The ribosomal silencing factor RsfS poses a mixed chemical problem: the site combines greasy side chains on strands, loops and helices with acidic and basic ones close by. A binder must cover the nonpolar surface while accommodating those charges. Nothing here was measured; all structures and outcomes come from computational prediction.

Target sequence: MTATNHALQLAKAAADAAEEKIAERVTAIDVSDQMPLTDVFVIASAPSERQIGAIVDEVEDRLRELGSKPIRREGERDGRWVLIDFGDIIVHIQHEDEREYYALERLWKDCPEIDLTAIESPARPGASSSPDGSDGSDGSDGSGATP

Starting binder, a 75-residue helical miniprotein: DDEEILEEQAKELRKLLDEFKASDDREEKLETFNRLERYIEEQEREYSDPEDPLAKFIGYAKFFWRKLEEYLERQ

Predicted complex (target, then binder):
């Protein structure tokens, strides 16, 4: 059994959200062979409770755009970890220190990791720019930060 | 030490998940679920300090365990 395309799209959106908020070591694991009802486990880490909260907020926003809302949620936004069940996927955002020490992936060590770079990002409402990032700011905003 | 116990907990949980998956019969899945629930309850009693890494790991596994219960309720 392998993760459905819908679960992969949700997982990619969650990973994109985490990366936008500068999460570290974003990992997706195909757990569909072991778990009923849930196909993908997405794990990301961050160095502070505040950043964990920002990642959680963005993940929830991105998944809501795809029609997916949390079913269950455990942990604290300002705490050191959060688990969110979106049905087809589960997302875990934790402090980076705890990820290294507890290595919660050990529960899923026999499950294959998903190559998120092979999955196309879902389109976002209002996102009309090319995904290749044609940068329309030829006139600089001043400070010289360019891609 | 904690690392060895974490590996033992993970190994037992994976074994029980494999048994749950391998069962084709709802009654067999329910029996495996009950053993998994009993194991989790025993570990929660053994490692009750919420700051204990062993207790945190079991709480983490319990979150996923609820998916098995949800599945059985739908059957």
């Amino acid at each position: 059994m392998t993760a459905t395309n819908h679960a992969l799209q949700l997982a990619k959106a969650a990973a994109d959200a985490a990366e936008e908020k500068i999460a570290e070591r974003v990992t997706a694991i195909d757990v569909s062979d072991q778990m009923p009802l849930t196909d993908v486990f997405v794990i990301a880490s961050a160095p502070s409770e505040r950043q964990i909260g920002a990642i959680v907020d963005e993940v929830e926003d991105r998944l809501r755009e795809l029609g997916s809302k949390p079913i269950r949620r455990e942990g604290e936004r300002d705490g050191r970890w959060v688990l969110i069940d979106f049905g087809d996927i589960i997302v875990h955002i934790q402090h980076e220190d705890e990820r290294e020490y507890y290595a919660l992936e050990r529960l899923w060590k026999d499950c294959p990791e998903i190559d998120l770079t092979a999955i196309e990002s879902p389109a976002r409402p209002g996102a009309s720019s090319s995904p290749d990032g044609s940068d329309g700011s030829d006139g600089s905003d001043g400070s010289g930060a360019t891609p | 030490d904690d690392e060895e116990i974490l590996e033992e907990q993970a190994k037992e949980l994976r074994k029980l998940l494999d048994e749950f998956k391998a069962s084709d019969d709802r009654e067999e899945k329910l029996e495996t679920f009950n053993r998994l629930e009993r194991y989790i309850e025993e570990q929660e009693r053994e490692y009750s300090d919420p700051e204990d890494p062993l207790a945190k790991f079991i709480g983490y596994a319990k979150f996923f365990w609820r998916k098995l219960e949800e599945y059985l309720e739908r059957q």

Every edit is to the binder. Each candidate is compared with the parent sequence, the best design so far.

## Candidate 1

Imagine changing Leu6 to Tyr, Ala61 to Leu and Phe64 to Gln. How would affinity compare?

Prediction: Much lower. Phe64 lies against the target's Met35, Phe41, Ile90 and Trp108, whereas Gln keeps only Met35. A polar amide probably suits this greasy patch poorly. Tyr6 gains a hydrogen bond to the backbone of target Tyr102, and Leu61 makes no lasting contact.

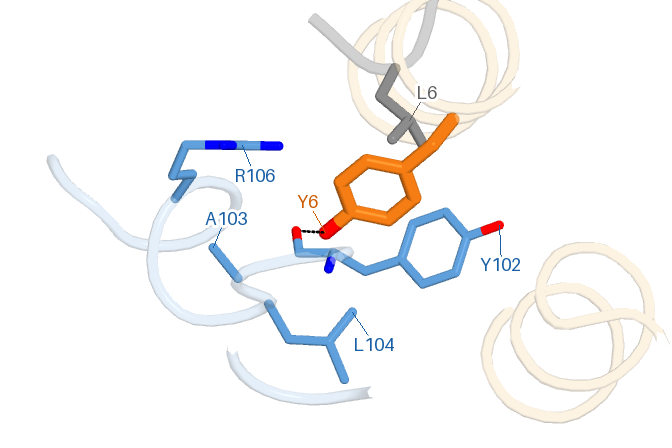
Leu6 to Tyr near Tyr102, Leu104 and Arg106, with the old side chain gray, the new one orange and target residues blue. The close-ups each come from a single predicted structure, whose polar contacts are dashed; a bond that most other predictions lack is treated as absent in the text.

## Candidate 2

Is a variant with Leu6 to Met and Arg74 to Lys worse at binding?

Prediction: No, it is equivalent. Met6 keeps the contact with target Arg106 and adds Tyr102, while Lys74 only grazes target Leu37. Both edits preserve side-chain character.

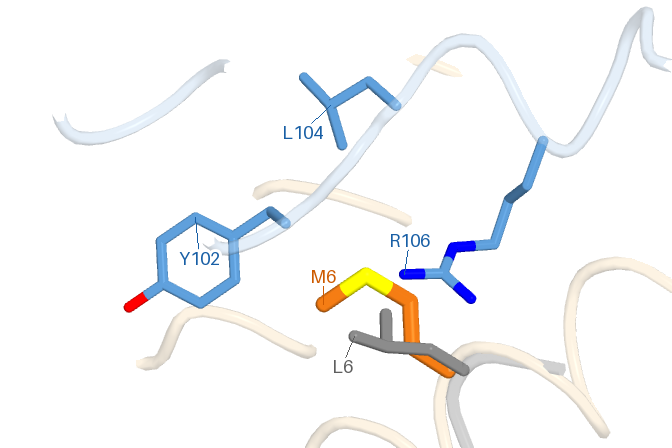
Leu6 to Met beside target Tyr102, Leu104 and Arg106.

## Candidate 3

True or false: Pro53 to Phe, Lys56 to Ile and Lys67 to Asn would outperform the parent sequence.

Prediction: False, it would fall far short. The shorter Asn67 loses lysine's salt bridge to target Asp85 and hydrogen bond to Thr38, a plausible cause. Ile56 also trades a salt bridge with target Glu98 for packing, and Phe53 loses most of proline's contact with the target.

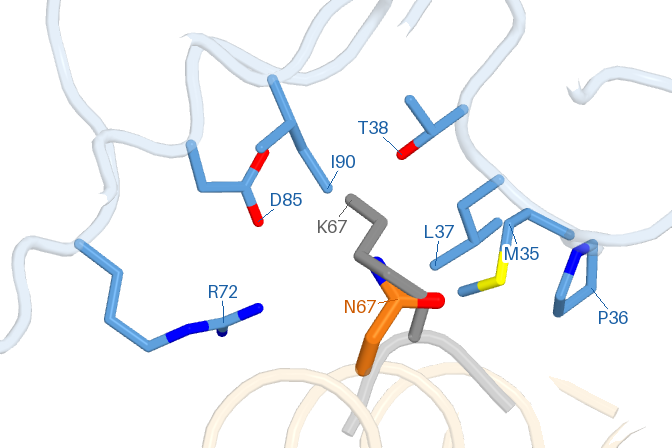
Lys67 to Asn near target Met35, Thr38 and Asp85.

## Candidate 4

Are Pro53 to Met and Tyr60 to Phe worth synthesizing for tighter binding?

Prediction: Probably not; binding looks unchanged. Phe60 still rests on the target's Leu83, His92 and Leu104, so the hydroxyl seems dispensable here. Met53 gives up proline's contacts with target Tyr101 and Tyr102.

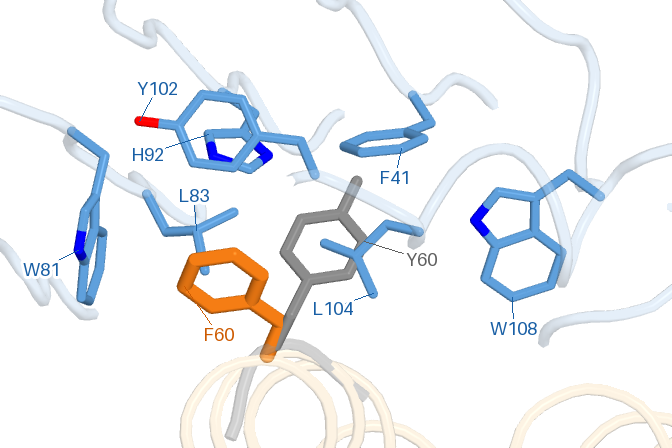
Tyr60 to Phe among target Leu83, His92 and Leu104.

## Candidate 5

Would I regret ordering Arg14 to Lys, Phe57 to Leu and Arg74 to Gln?

Prediction: Probably; binding gets worse. Lys14 pairs with target Asp110 but loses arginine's hydrogen bond to the Arg106 backbone and its packing on Leu107. Leu57 also lets go of target Arg106, and Gln74 hardly reaches Leu37. The first helix's looser hold may be responsible.

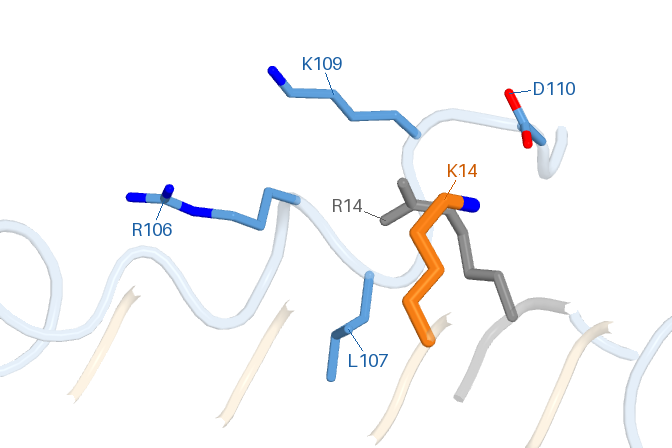
Arg14 to Lys near target Arg106, Leu107 and Asp110.

## Candidate 6

Will the target be bound less tightly after Phe64 to Leu and Glu70 to Ile?

Prediction: No, more tightly. Unlike glutamine, Leu64 maintains nonpolar contact with the target's Phe41 and Trp108 as well as Met35. Ile70 removes a negative charge near target Asp85 and leans on Arg72. Either could help, and both edits enter the parent sequence.

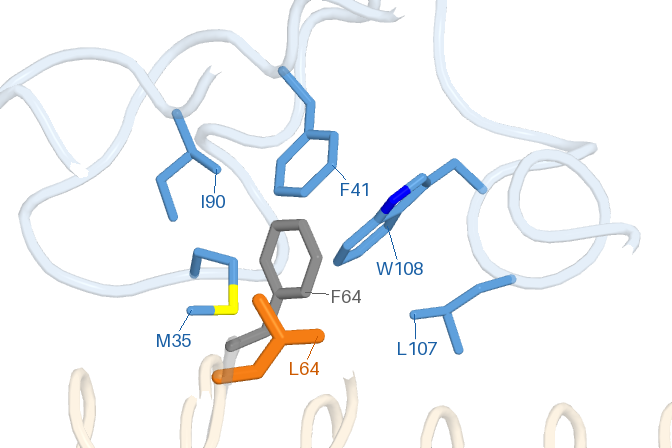
Phe64 to Leu among target Met35, Phe41 and Trp108.

## Candidate 7

How would affinity compare after Asp2 to Glu, Lys67 to Glu and Arg74 to Met?

Prediction: Much lower. Glu67 hydrogen-bonds to the target's Leu37 and Thr38, but the salt bridge with Asp85 is gone. Reversing the charge beside that acid probably outweighs the new bonds. Position 2 stays off the interface, and Met74 retains contact with target Leu37.

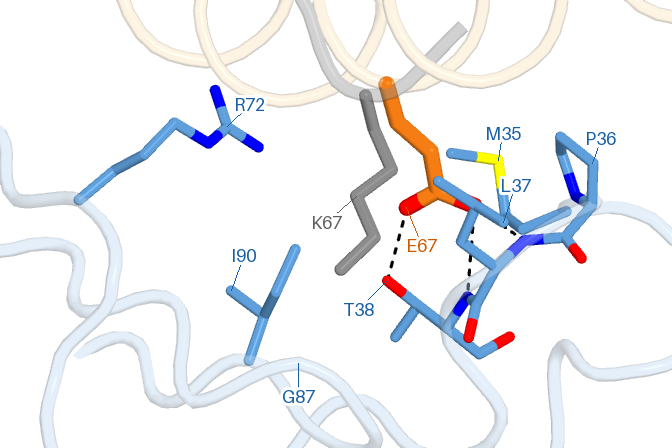
Lys67 to Glu beside target Leu37, Thr38 and Gly87.

## Candidate 8

Is a variant with Glu3 to Trp, Glu7 to Ala and Pro53 to Ser a weaker binder?

Prediction: Yes, it is weaker. Ala7 loses salt bridges to the target's Arg106 and Lys109, and Trp3 finds no steady partner. Ser53 gains hydrogen bonds to target Tyr101 and Tyr102. Removing both acids near a basic patch may be the cost.

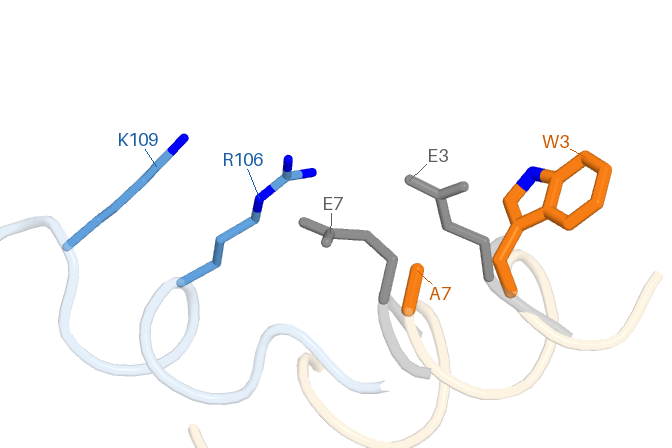
Glu3 to Trp and Glu7 to Ala near target Arg106 and Lys109.

## Candidate 9

True or false: Ala10 to Leu, Lys21 to Ala and Gly59 to Arg would outperform the parent sequence.

Prediction: True, it would bind better. Leu10 settles against target Leu107, which alanine scarcely reaches, and Arg59 forms a salt bridge with target Glu74. These gains may offset the hydrogen bonds that position 21 loses to the target backbone at Ser32 and Met35. All three edits carry forward.

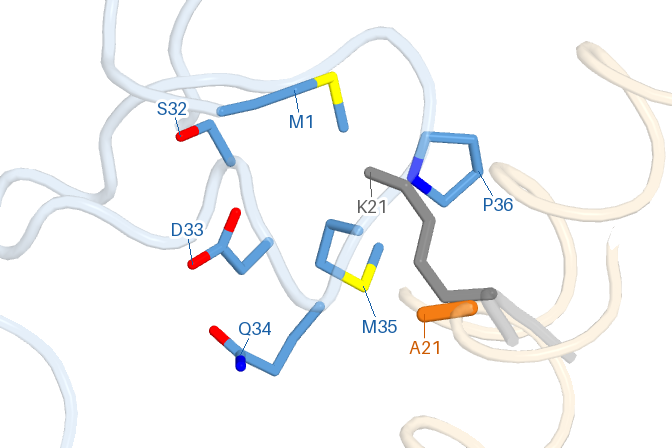
Lys21 to Ala beside the target loop from Ser32 to Pro36.

## Candidate 10

Are Ile5 to Glu and Leu17 to Ile worth making for tighter binding?

Prediction: Probably not; affinity stays level. Position 5 has no steady target contact either way. Ile17 sits closer to the target's Gln34 and Met35, with no evident benefit.

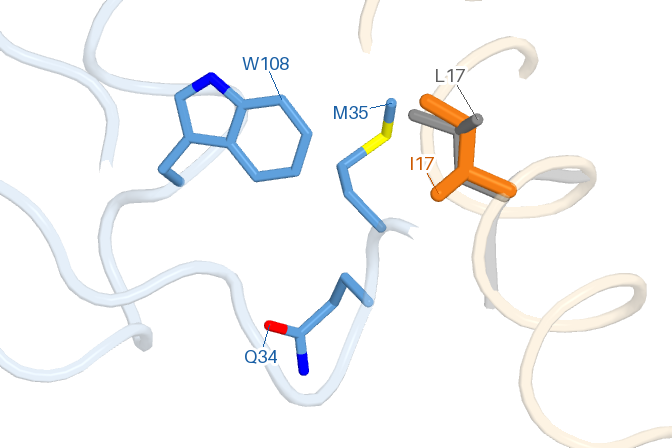
Leu17 to Ile near target Gln34, Met35 and Trp108.

## Candidate 11

Would I regret ordering Leu17 to Ile with Ile58 to Val?

Prediction: Not really; binding is unchanged. Ile17 again meets target Gln34 and Met35, and position 58 remains outside the interface. Either leucine isomer seems to serve at 17.

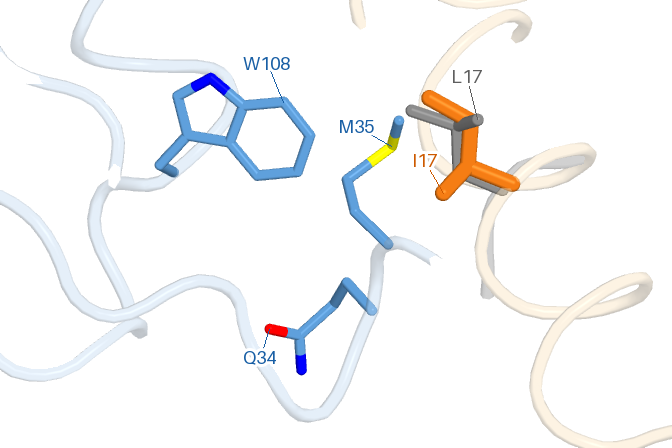
Leu17 to Ile with target Gln34, Met35 and Trp108.

## Candidate 12

Will binding be looser after Leu13 to Asn, Phe20 to Glu and Tyr71 to Phe?

Prediction: Yes, far looser. In the parent sequence, Leu13 touches target Leu107, Phe20 touches Pro36, and Tyr71 covers Pro36 and Leu37. The variant cannot be placed reliably, so its contacts are unknown. Polar replacements at 13 and 20 may disrupt the interface or the binder's fold.

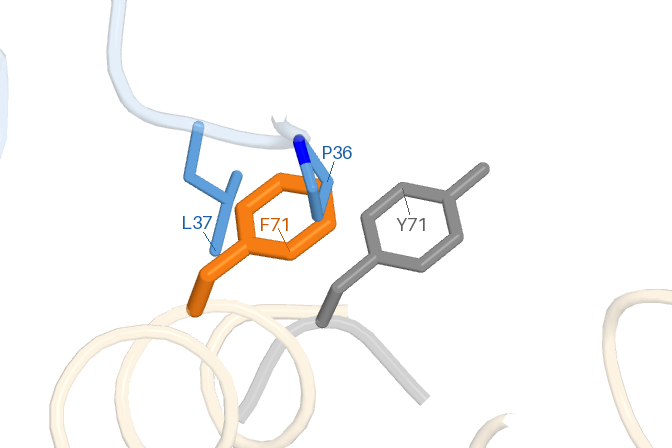
Tyr71 to Phe near target Pro36 and Leu37, with the variant laid onto the parent sequence's pose.

## Candidate 13

Imagine Leu17 to Ile combined with Phe57 to Leu. How would affinity compare?

Prediction: Roughly unchanged. Ile17 packs as before, while Leu57 only brushes target Leu104, on which phenylalanine rests. This tolerance suggests Leu57 is not the main problem in candidate 5.

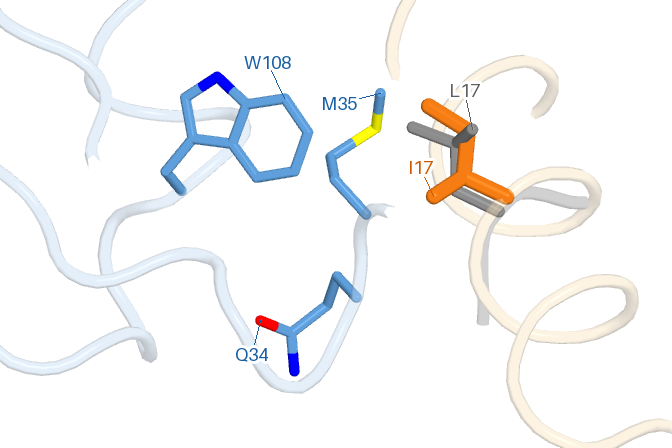
Leu17 to Ile alongside target Gln34, Met35 and Trp108.

## Candidate 14

Is a variant with Glu7 to Ala, Lys15 to Ala and Ile70 to Glu worse at binding?

Prediction: No, it is equivalent. Glu7 now hardly touches target Arg106, and Lys15 has no steady partner, so little is lost. Glu70 keeps contact with target Leu37 while returning a negative charge near Asp85. Its tolerance hints that Leu64 matters more in candidate 6.

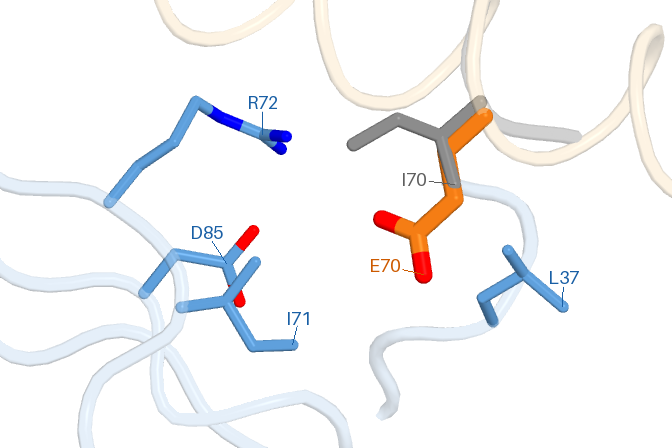
Ile70 to Glu near target Leu37, Arg72 and Asp85.

## Candidate 15

True or false: Tyr39 to Trp, Arg66 to Glu and Arg74 to His would outperform the parent sequence.

Prediction: True, it would bind more tightly. Glu66 forms a salt bridge with target Arg72, replacing a like charge that barely reaches it. That is the likeliest explanation, though it is not isolated. Trp39 makes no steady target contact, and His74 releases target Leu37. All three edits join the parent sequence.

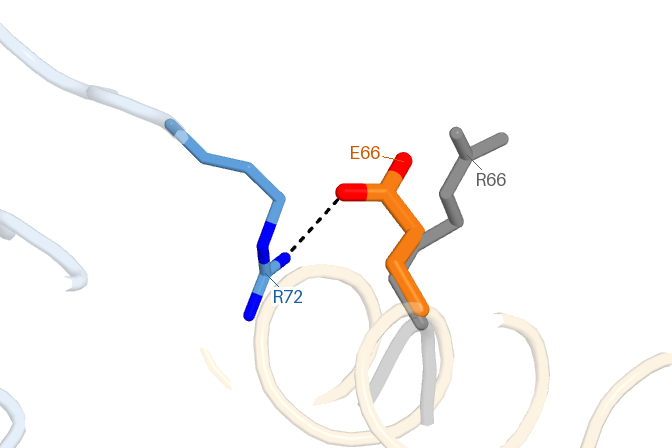
Arg66 to Glu beside target Arg72.

## Candidate 16

Are Leu10 to Val and Phe63 to Val worth synthesizing for tighter binding?

Prediction: No, binding is much worse. Phe63 spreads over the target's strands and makes a backbone hydrogen bond to Arg72. Val63 loses that bond and the packing on target Arg72, Arg73, Asp85 and Ile90. Val10 keeps leucine's partners, so the missing ring probably dominates.

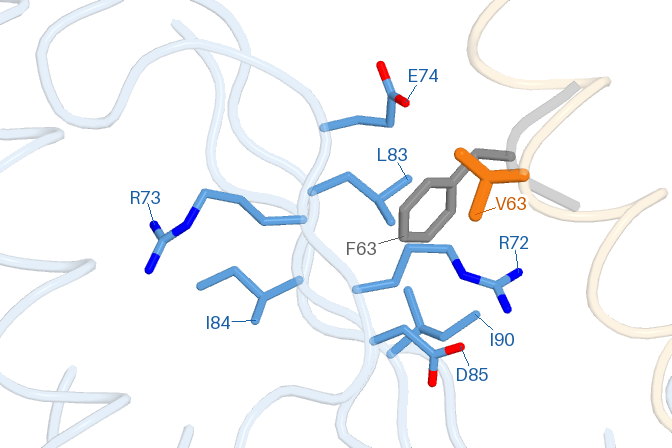
Phe63 to Val over target Arg72, Glu74, Leu83 and Ile90.

## Candidate 17

Would I regret ordering Ala21 to Lys, Glu66 to Lys and His74 to Arg?

Prediction: Probably; affinity drops. Lys21 adds contact with target Asp33 and Arg74 regains Leu37, but Lys66 forfeits the salt bridge to target Arg72. This supports a preference for an acid at 66.

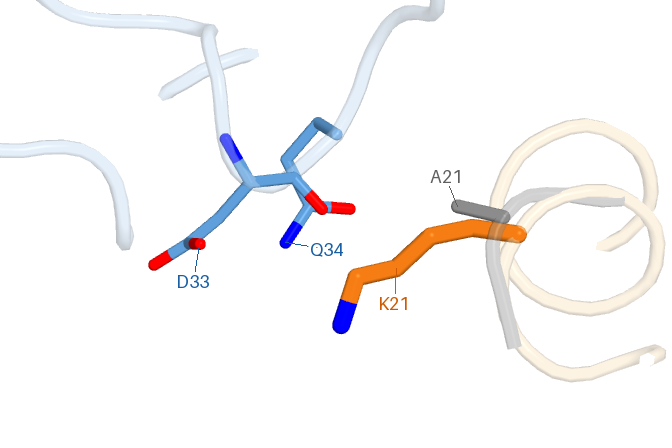
Ala21 to Lys near target Asp33 and Gln34.

## Candidate 18

Will the target be bound less tightly after Phe20 to Tyr, Lys56 to Gly and Arg59 to Leu?

Prediction: Yes, much less tightly. Gly56 loses packing on target Trp81 and may destabilize its helix, despite a backbone hydrogen bond to Tyr102. Leu59 moves to target Trp81, removing a positive charge beside Glu74. Tyr20 rests on target Pro36. No single edit can be blamed.

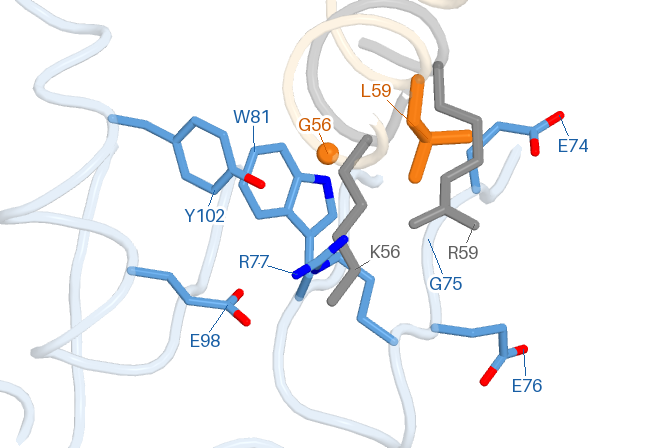
Arg59 to Leu and Lys56 to Gly near target Glu74, Trp81 and Tyr102.

## What the target wants

Candidate 15 is the best design, predicted to bind far better than the start, with a confidently modelled interface.

Final sequence: DDEEILEEQLKELRKLLDEFAASDDREEKLETFNRLERWIEEQEREYSDPEDPLAKFIRYAKFLWEKLEIYLEHQ

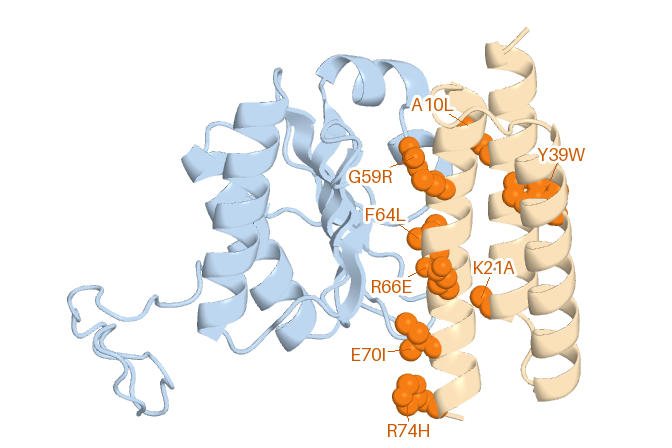
The final complex, with the target pale blue, the binder pale orange and side chains that differ from the start as orange spheres.

The predictions favor a nonpolar face on the binder's third helix: a large ring at 63 across the target's strands, an aromatic at 60 against Leu83 and His92, and leucine at 64 against Met35, Phe41 and Trp108. On the first helix, they favor Leu10 and Arg14 beside target Leu107, and leucine or isoleucine at 17.

Around that face, they favor complementary charges: Lys67 for target Asp85, Glu66 for target Arg72 and, less certainly, Arg59 for target Glu74.

They disfavor shrinking 63, making 64 polar, replacing Lys56 or Lys67, and making 13 and 20 polar together. Because these edits come in groups, each preference remains an inference.